Q: The target is a RidA family protein from the Terrabacteria group, possibly a single domain of it.

Target sequence: MKECIGQKPRVPYSAAVKAGGFIFVSGQLPTDANGAVQGGIREQTALCLDKVKAILEEAGSSMDKVVKTTVYITDKADFAAMNEVYVQYFPENRPSRACVVAGLVIDAKIEIEAVALQ

Starting binder: GLSPAERRERLRALRERLAKLQQFLRWGERLEKKLEAELAELEAANDPEAEDVRAMLEADRKEMEIYRGMIAETERQIRAQ

This is the structural model for those sequences.
């Protein structure tokens, strides 16, 4: 059975889905509470990961239970700076990762999705 | 306006933001030194990877300028409280 977390009437996806012993967190964009994107790659990376963390905590899990991330950046030149922030969220037993350059649906530098154990 | 409690909460939030931005700037300065050293080695070797490292260094420097501007604005907001 799957359990959907964070559904909203006008959004065609859940913030996360619990199924099969895992939690699948939708890609998080670095929008603040007002919907604005601010700062450079470091601030945007931190906000995406803070949102992943908050969703996992709402679902009863935690960042140390993340087993997979996928990181989308819009410019490969941002890779090193993104990593400096990223490692702070996964200091030990780091999840497997894909990091790719891709266009995003809003004007942002990064999007992050995650899969964690329940 | 803001109540005294609301003003204290906003000031705390501004200080937390300032500390985070200053940390990002310090990390950017550390990365700059690391990339400058790596770039010097790659250029001396005529290694084509120098192009990617040079781009990362330029991106880091541009981002640090963004954080310097945001730090200055945040400091201004703190002084206005």
């Amino acid at each position: 059975m799957k359990e959907c977390i964070g559904q909203k009437p006008r959004v065609p996806y859940s913030a996360a889905v619990k199924a099969g012993g895992f939690i699948f967190v939708s890609g998080q964009l670095p929008t603040d509470a007002n919907g604005a994107v601010q700062g450079g790659i470091r601030e945007q990376t931190a906000l995406c990961l803070d949102k992943v963390k908050a969703i996992l905590e709402e679902a009863g899990s935690s960042m140390d239970k993340v087993v997979k991330t996928t990181v989308y950046i819009t410019d490969k030149a941002d890779f090193a700076a993104m990593n400096e922030v990223y490692v702070q969220y996964f200091p030990e037993n780091r999840p497997s990762r894909a990091c790719v350059v891709a266009g995003l649906v809003i004007d942002a530098k990064i999007e992050i999705e995650a899969v964690a154990l329940q | 306006g803001l109540s005294p409690a609301e003003r204290r909460e906003r000031l705390r939030a501004l200080r937390e933001r300032l500390a985070k931005l200053q940390q990002f700037l310090r990390w950017g300065e550390r990365l700059e030194k690391k990339l400058e050293a790596e770039l010097a080695e790659l250029e001396a070797a005529n290694d084509p990877e120098a192009e990617d490292v040079r781009a990362m260094l330029e991106a880091d420097r541009k981002e640090m300028e963004i954080y310097r501007g945001m730090i200055a604005e945040t400091e201004r907001q703190i002084r206005a409280q």

Every structure and binding outcome discussed here is a computational prediction, with nothing measured.

In the first round, does D60W confer improved predicted recognition of the target?

A: No, predicted recognition worsens sharply. Asp60, on the binder's second helix, forms a salt bridge with the target's Arg42. Tryptophan is bulky and uncharged, and the variant has no reliable docked position, so the charge pair may be important. The starting design remains the baseline.

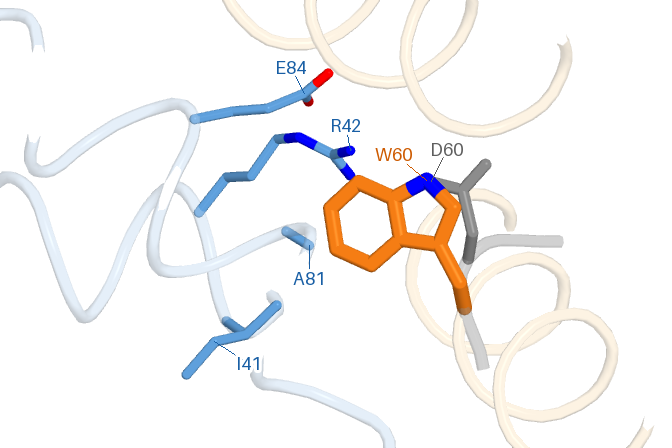
D60W overlaid on the earlier pose near the target's Arg42, with the old side chain gray, the new one orange and target residues blue. Here and below, any dashes link polar atoms that lie close in one sampled model; the text goes by what most predictions agree on, which may be fewer bonds.

Q: So if I introduce L21F, W27R, A55M and E63N together, does predicted binding go down?

A: Yes, it drops steeply. The binder's Leu21 and Ala55 only graze the target, but Trp27 rests on the target's Val85 and Gln88, while Glu63 hydrogen-bonds to the backbone of the target's Ile41 and Arg42 and pairs with Arg42's charge. Asparagine cannot form that salt bridge, though no single substitution can be blamed. No convincing complex emerges, and the baseline stays.

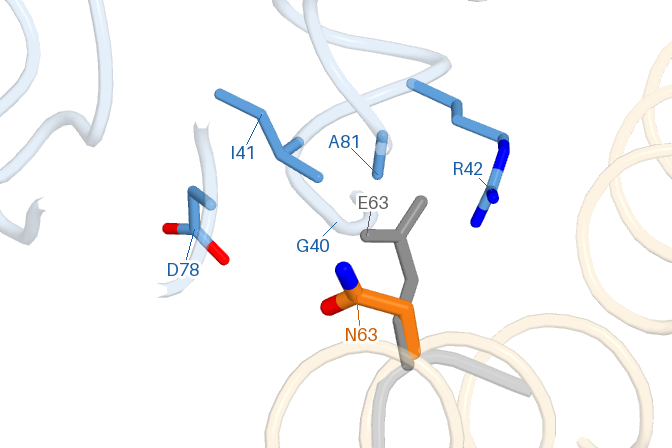
E63N overlaid on the earlier pose, beside the target's Ile41, Arg42 and Asp78.

Q: Can the W27M variant out-bind the baseline in the predictions?

A: Yes, it is predicted to, by a wide margin. On the binder's first helix, Met27 keeps tryptophan's contact with the target's Val85, gives up Gln88, and reaches Arg42 and Glu84. A flexible nonpolar chain may settle more easily against the carbon portions of those side chains. W27M enters the baseline.

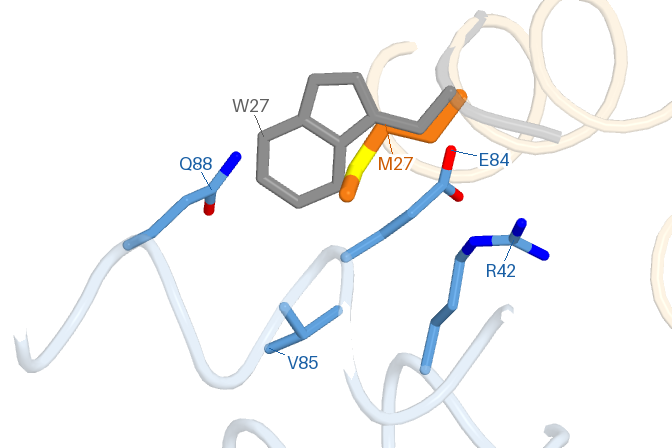
W27M among the target's Arg42, Glu84, Val85 and Gln88.

Q: True or false: M70K would cost the binder some of its predicted binding.

A: True, predicted binding is lost. The binder's Met70 lies against the target's Gly39, whereas Lys70 forms a salt bridge with the target's Glu43. Meanwhile the binder's Arg17 loses its own bridge to Glu43, and Ile66 and Met27 lose contact with the target's Gly39 and Val85, respectively. Although the binder's Met56 gains the target's Phe79, lysine seems to trade one charge pair for another at the expense of packing. Met70 stays.

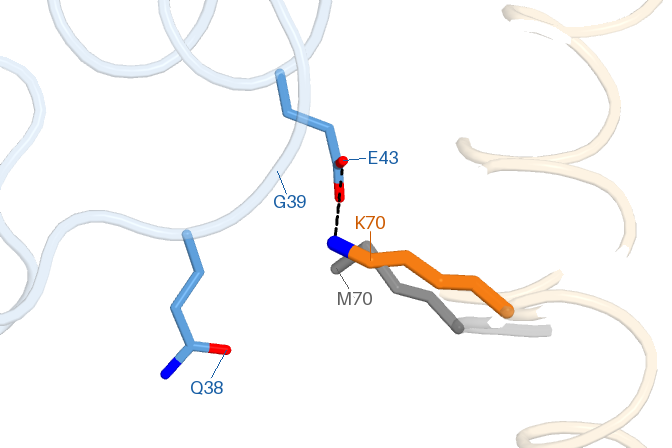
M70K near the target's Gln38, Gly39 and Glu43.

Q: With Met27 now in the binder, does D60W confer improved predicted recognition?

A: No, it is again predicted to be far worse. The bridge from Asp60 to the target's Arg42 is removed, and the binder cannot be placed with confidence. Met27 does not compensate, so Asp60 is kept.

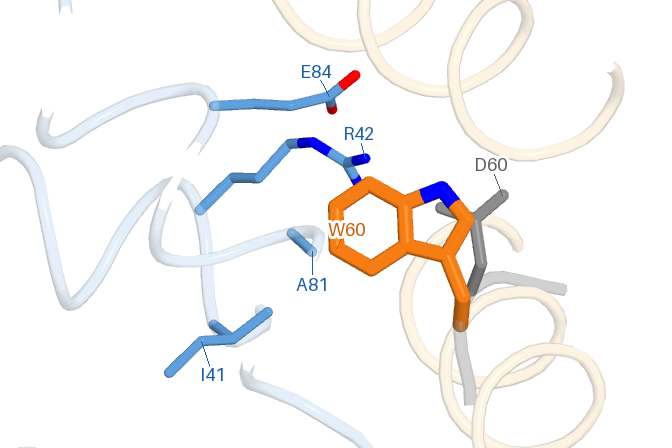
D60W overlaid on the earlier pose, near the target's Ile41, Arg42, Ala81 and Glu84.

Q: If I introduce M56F, does predicted binding go down?

A: Yes, it falls a long way. The binder's Met56 touches the target's Ala77, and phenylalanine extends that contact to Phe79 and Ala80. The binder's Tyr67 also gains the target's Gly40. These added contacts do not explain the loss, though a rigid ring may be too bulky here. The baseline is unchanged.

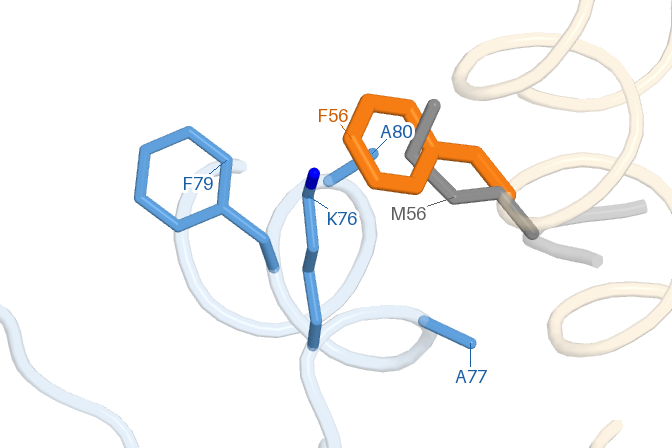
M56F beside the target's Ala77, Phe79 and Ala80.

Q: Can a variant with M27E, A55P, A59F and E63V out-bind the baseline in the predictions?

A: No, it falls far short, with no dependable pose, and is dropped. In the binder, a charge replaces Met27's nonpolar packing, proline interrupts the second helix, a ring replaces the small Ala59 against the target's Ala77, and valine removes Glu63's polar bonds. Any of these could be responsible.

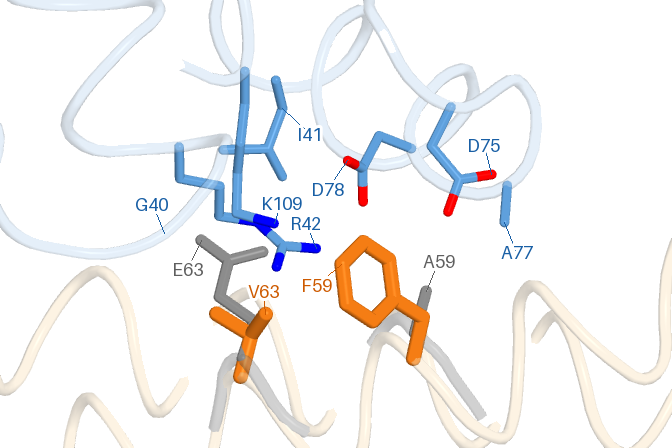
E63V and A59F overlaid on the earlier pose, near the target's Arg42, Ala77 and Asp78.

Q: True or false: R17K, F24Y, A59E and E63M together would cost the binder predicted binding.

A: True, the predicted loss is large. In the baseline, the binder's Arg17 bonds with the target's Gln38 and Glu43, and Phe24 rests on the target's Arg42 and Glu43. Those two substitutions are conservative, whereas Glu59 puts a charge by the target's Ala77 and Met63 abandons a bridge to Arg42. With no trustworthy pose and no way to separate their effects, none is kept.

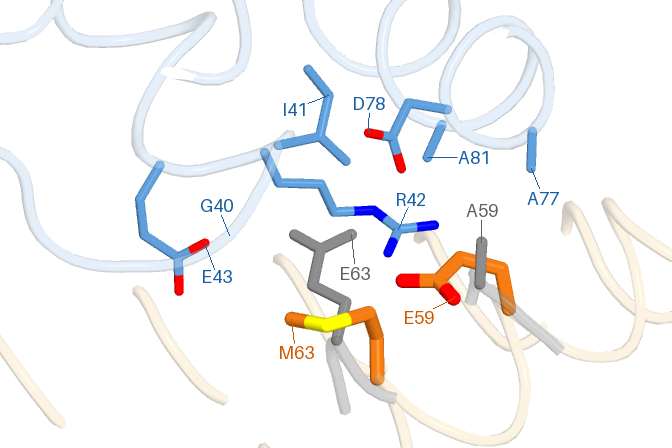
E63M and A59E near the target's Arg42, Ala77 and Asp78.

Q: Does F24K alone confer improved predicted recognition?

A: No, predicted recognition worsens greatly, and the docking becomes uncertain. The binder's Phe24 lays a flat ring against the target's Arg42 and Glu43. Lysine could in principle pair with Glu43, but it lacks that broad surface and may be repelled by Arg42. The ring stays.

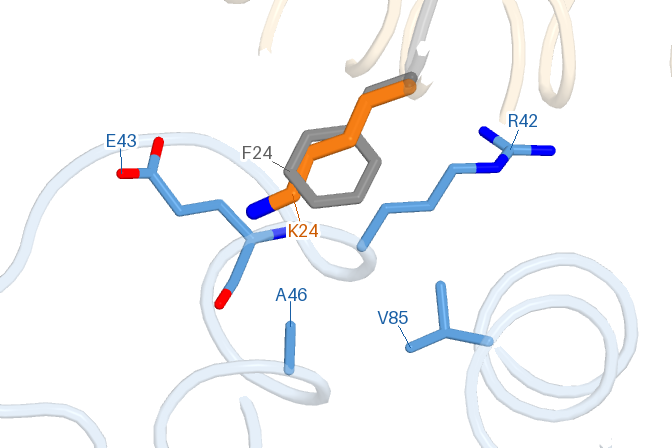
F24K overlaid on the earlier pose, by the target's Arg42 and Glu43.

Q: So if I introduce F24Y, M27W, M56V and E63D, does predicted binding go down?

A: No, it goes up. The binder's Tyr24 keeps the ring on the target's Arg42 and Glu43, Trp27 lies on the target's Glu84, Val85 and Gln88, and Val56 only brushes Ala77 and Ala80. The shorter Asp63 retains the bridge to the target's Arg42 and the hydrogen bond to Ile41's backbone.

The binder's Ile66 and Tyr67 gain contact with the target's Gly40, while some contacts disappear, including the bridge from the binder's Asp52 to the target's Lys76. This round cannot apportion credit, so it does not show that tryptophan now beats methionine at position 27. All four substitutions enter the baseline.

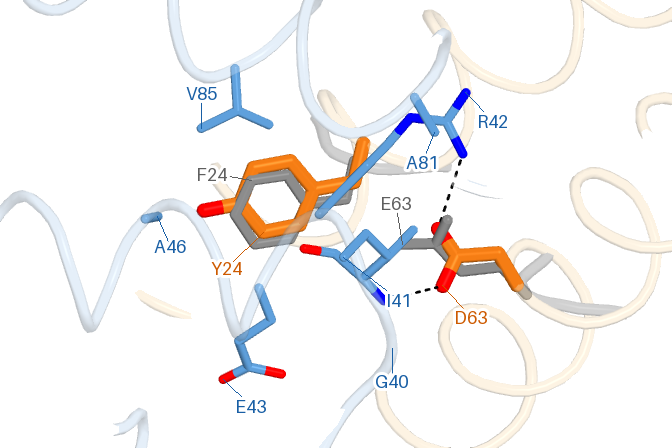
E63D and F24Y around the target's Gly40, Ile41, Arg42 and Glu43.

Q: Can a variant with R17H, G28E, D63Q and Y67K out-bind this baseline in the predictions?

A: No, it falls well short and finds no clear docked position. The binder gives up Arg17's bridge to the target's Glu43, Asp63's bridge to Arg42, and Tyr67's hydrogen bonds to the target's backbone at Gly40, Arg42 and Glu43. It also gains an acid where Gly28 skims the target's Glu84. The causes are entangled, and the baseline stands.

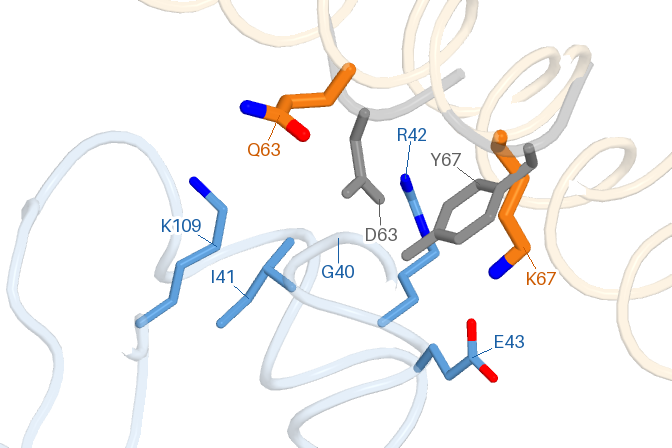
Y67K and D63Q overlaid on the earlier pose, along the target's Gly40 to Glu43.

Q: True or false: D63P would cost the binder some predicted binding.

A: True, much of the predicted binding is lost, along with any reliable pose. Proline can reproduce neither Asp63's hydrogen bond to the target's Ile41 nor its bridge to Arg42, and it may also bend the binder's helix. Asp63 is retained.

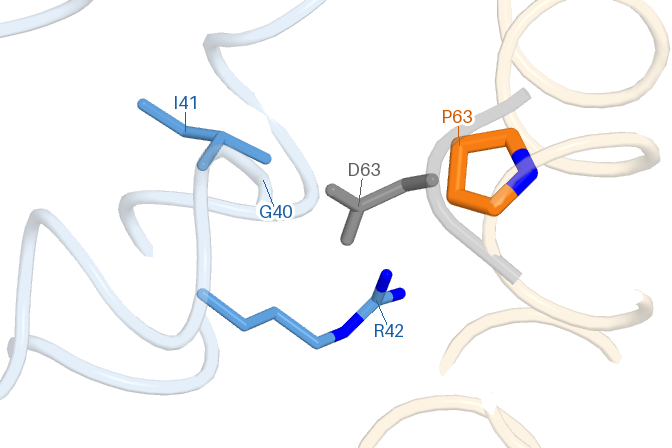
D63P beside the target's Gly40, Ile41 and Arg42.

Q: Does the reversion V56M confer improved predicted recognition?

A: No, predicted recognition worsens. Methionine sits against the target's Ala77 more fully than valine does, and the binder's Asp52 and Leu31 regain the target's Lys76 and Ala81, respectively. However, the binder's Tyr67 loses its hydrogen bonds to the target's backbone at Gly40 and Glu43. As with phenylalanine, extra bulk here is unhelpful, perhaps because it shifts how the helix sits. Val56 stays, and probably contributed to the earlier gain.

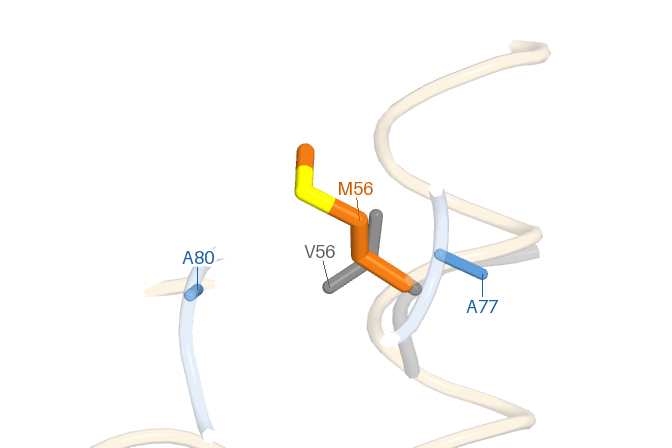
V56M next to the target's Ala77 and Ala80.

Q: If I introduce Y24E, does predicted binding go down?

A: Yes, it drops heavily, leaving no credible complex. The binder loses its ring against the target's Arg42 and Glu43, and gains an acid that Glu43 may repel. Since lysine also fares badly here, the aromatic surface seems more valuable than either charge. Tyr24 remains.

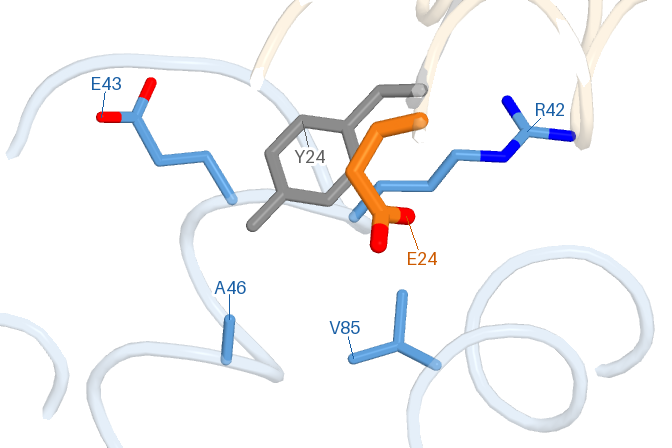
Y24E overlaid on the earlier pose, by the target's Arg42 and Glu43.

Q: Can the L21H variant out-bind the baseline in the predictions?

A: Yes, it is predicted to. The binder's Leu21 hardly reaches the target's Glu43, while histidine both leans on it and hydrogen-bonds to it. The binder's Lys20 takes over from Arg17 in bridging to Glu43, and Tyr67 now packs there too, although Ile66 loses the target's Gly40. A polar ring plausibly suits this acidic neighbor better than leucine does. His21 joins the baseline.

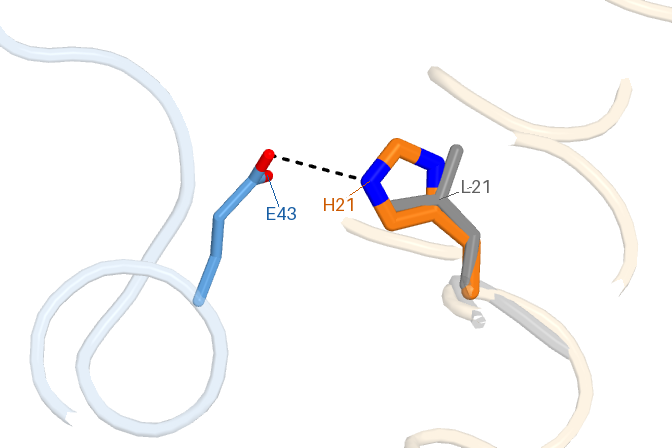
L21H beside the target's Glu43.

Q: True or false: A59L would cost the binder some predicted binding.

A: True, the predicted loss is severe. The binder's Ala59 sits against the target's Ala77, and with leucine no well-defined pose is found. There is probably too little room for a larger side chain, so alanine stays.

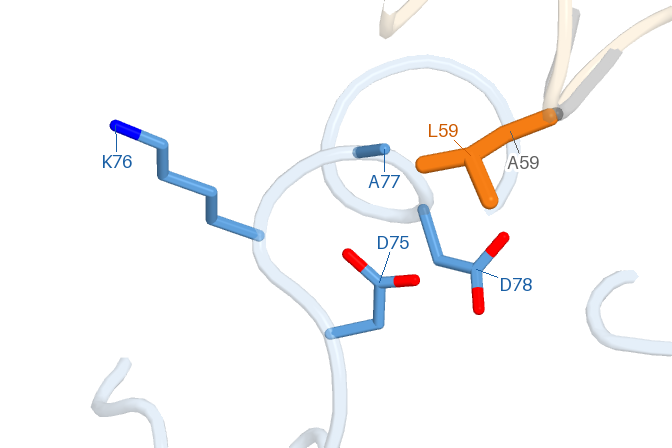
A59L overlaid on the earlier pose, near the target's Lys76, Ala77 and Asp78.

Q: Do V56L, D60K, I66L and M70Y together confer improved predicted recognition?

A: No, it is predicted to be much worse, and the binder's placement is unresolved. Lys60 puts a positive charge where Asp60 pairs with the target's Arg42. Leu56 adds bulk, and the other substitutions replace Ile66 and Met70, which cover the target's Gly39. The charge reversal is a likely suspect but is not isolated. The baseline holds.

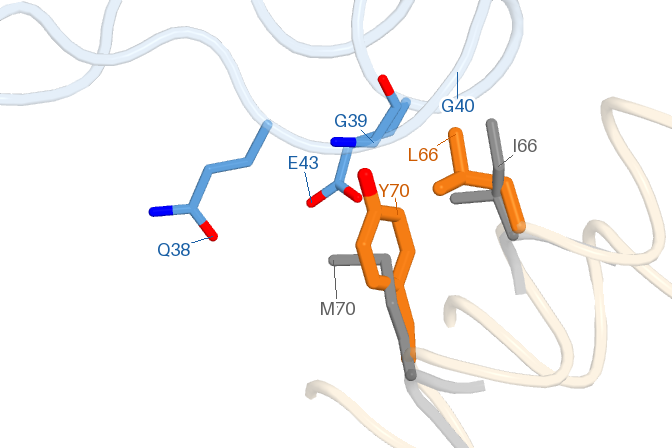
I66L and M70Y overlaid on the earlier pose, near the target's Gln38, Gly39 and Gly40.

Q: So if I introduce Y67F, does predicted binding go down?

A: Yes, it drops sharply. Phenylalanine still lies on the target's Arg42 and Glu43, but without the hydroxyl it loses the backbone hydrogen bonds to those residues and to Gly40. The binder's His21 and Tyr24 also stop packing on Glu43, and the return of Asp52's bridge to the target's Lys76 does not compensate. The hydroxyl appears to anchor this region, so Tyr67 is kept.

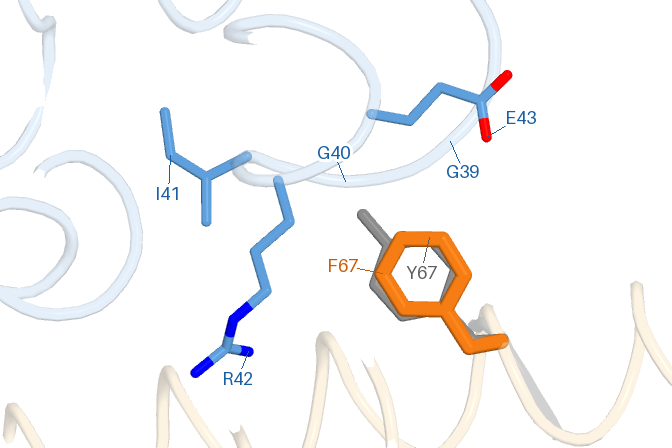
Y67F along the target's Gly40, Ile41, Arg42 and Glu43.

Q: Which design comes out best overall?

A: The baseline carrying L21H, F24Y, M56V and E63D, with position 27 back at tryptophan. It is predicted to bind far better than the starting design, and its interface is modelled with confidence.

Final binder: GLSPAERRERLRALRERLAKHQQYLRWGERLEKKLEAELAELEAANDPEAEDVRAVLEADRKDMEIYRGMIAETERQIRAQ

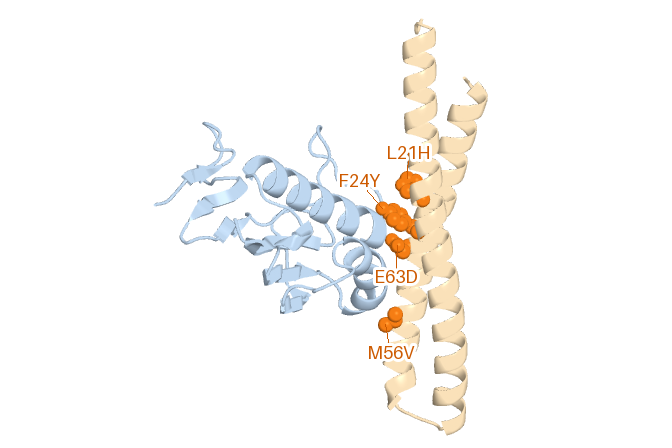
The final complex, with the target pale blue, the binder pale orange and side chains that differ from the start as orange spheres.

Q: What does this target want from a binder?

A: The predictions favor a binder built around the target's stretch from Gly39 to Glu43. Acidic side chains at binder positions 60 and 63 pair with Arg42, tyrosine at 67 hydrogen-bonds to the backbone, and an aromatic ring at 24 covers Arg42 and Glu43. Histidine at 21 and lysine at 20 engage Glu43, while nonpolar Ile66 and Met70 cover Gly39.

On the target's other contact patch, the predictions favor small binder side chains facing Ala77, namely alanine at 59 and valine at 56, and methionine or tryptophan at 27 against Glu84 and Val85. They disfavor bulk at 56 or 59, charge at 24, lysine at 70, proline at 63, and losing either the acid at 60 or the hydroxyl at 67.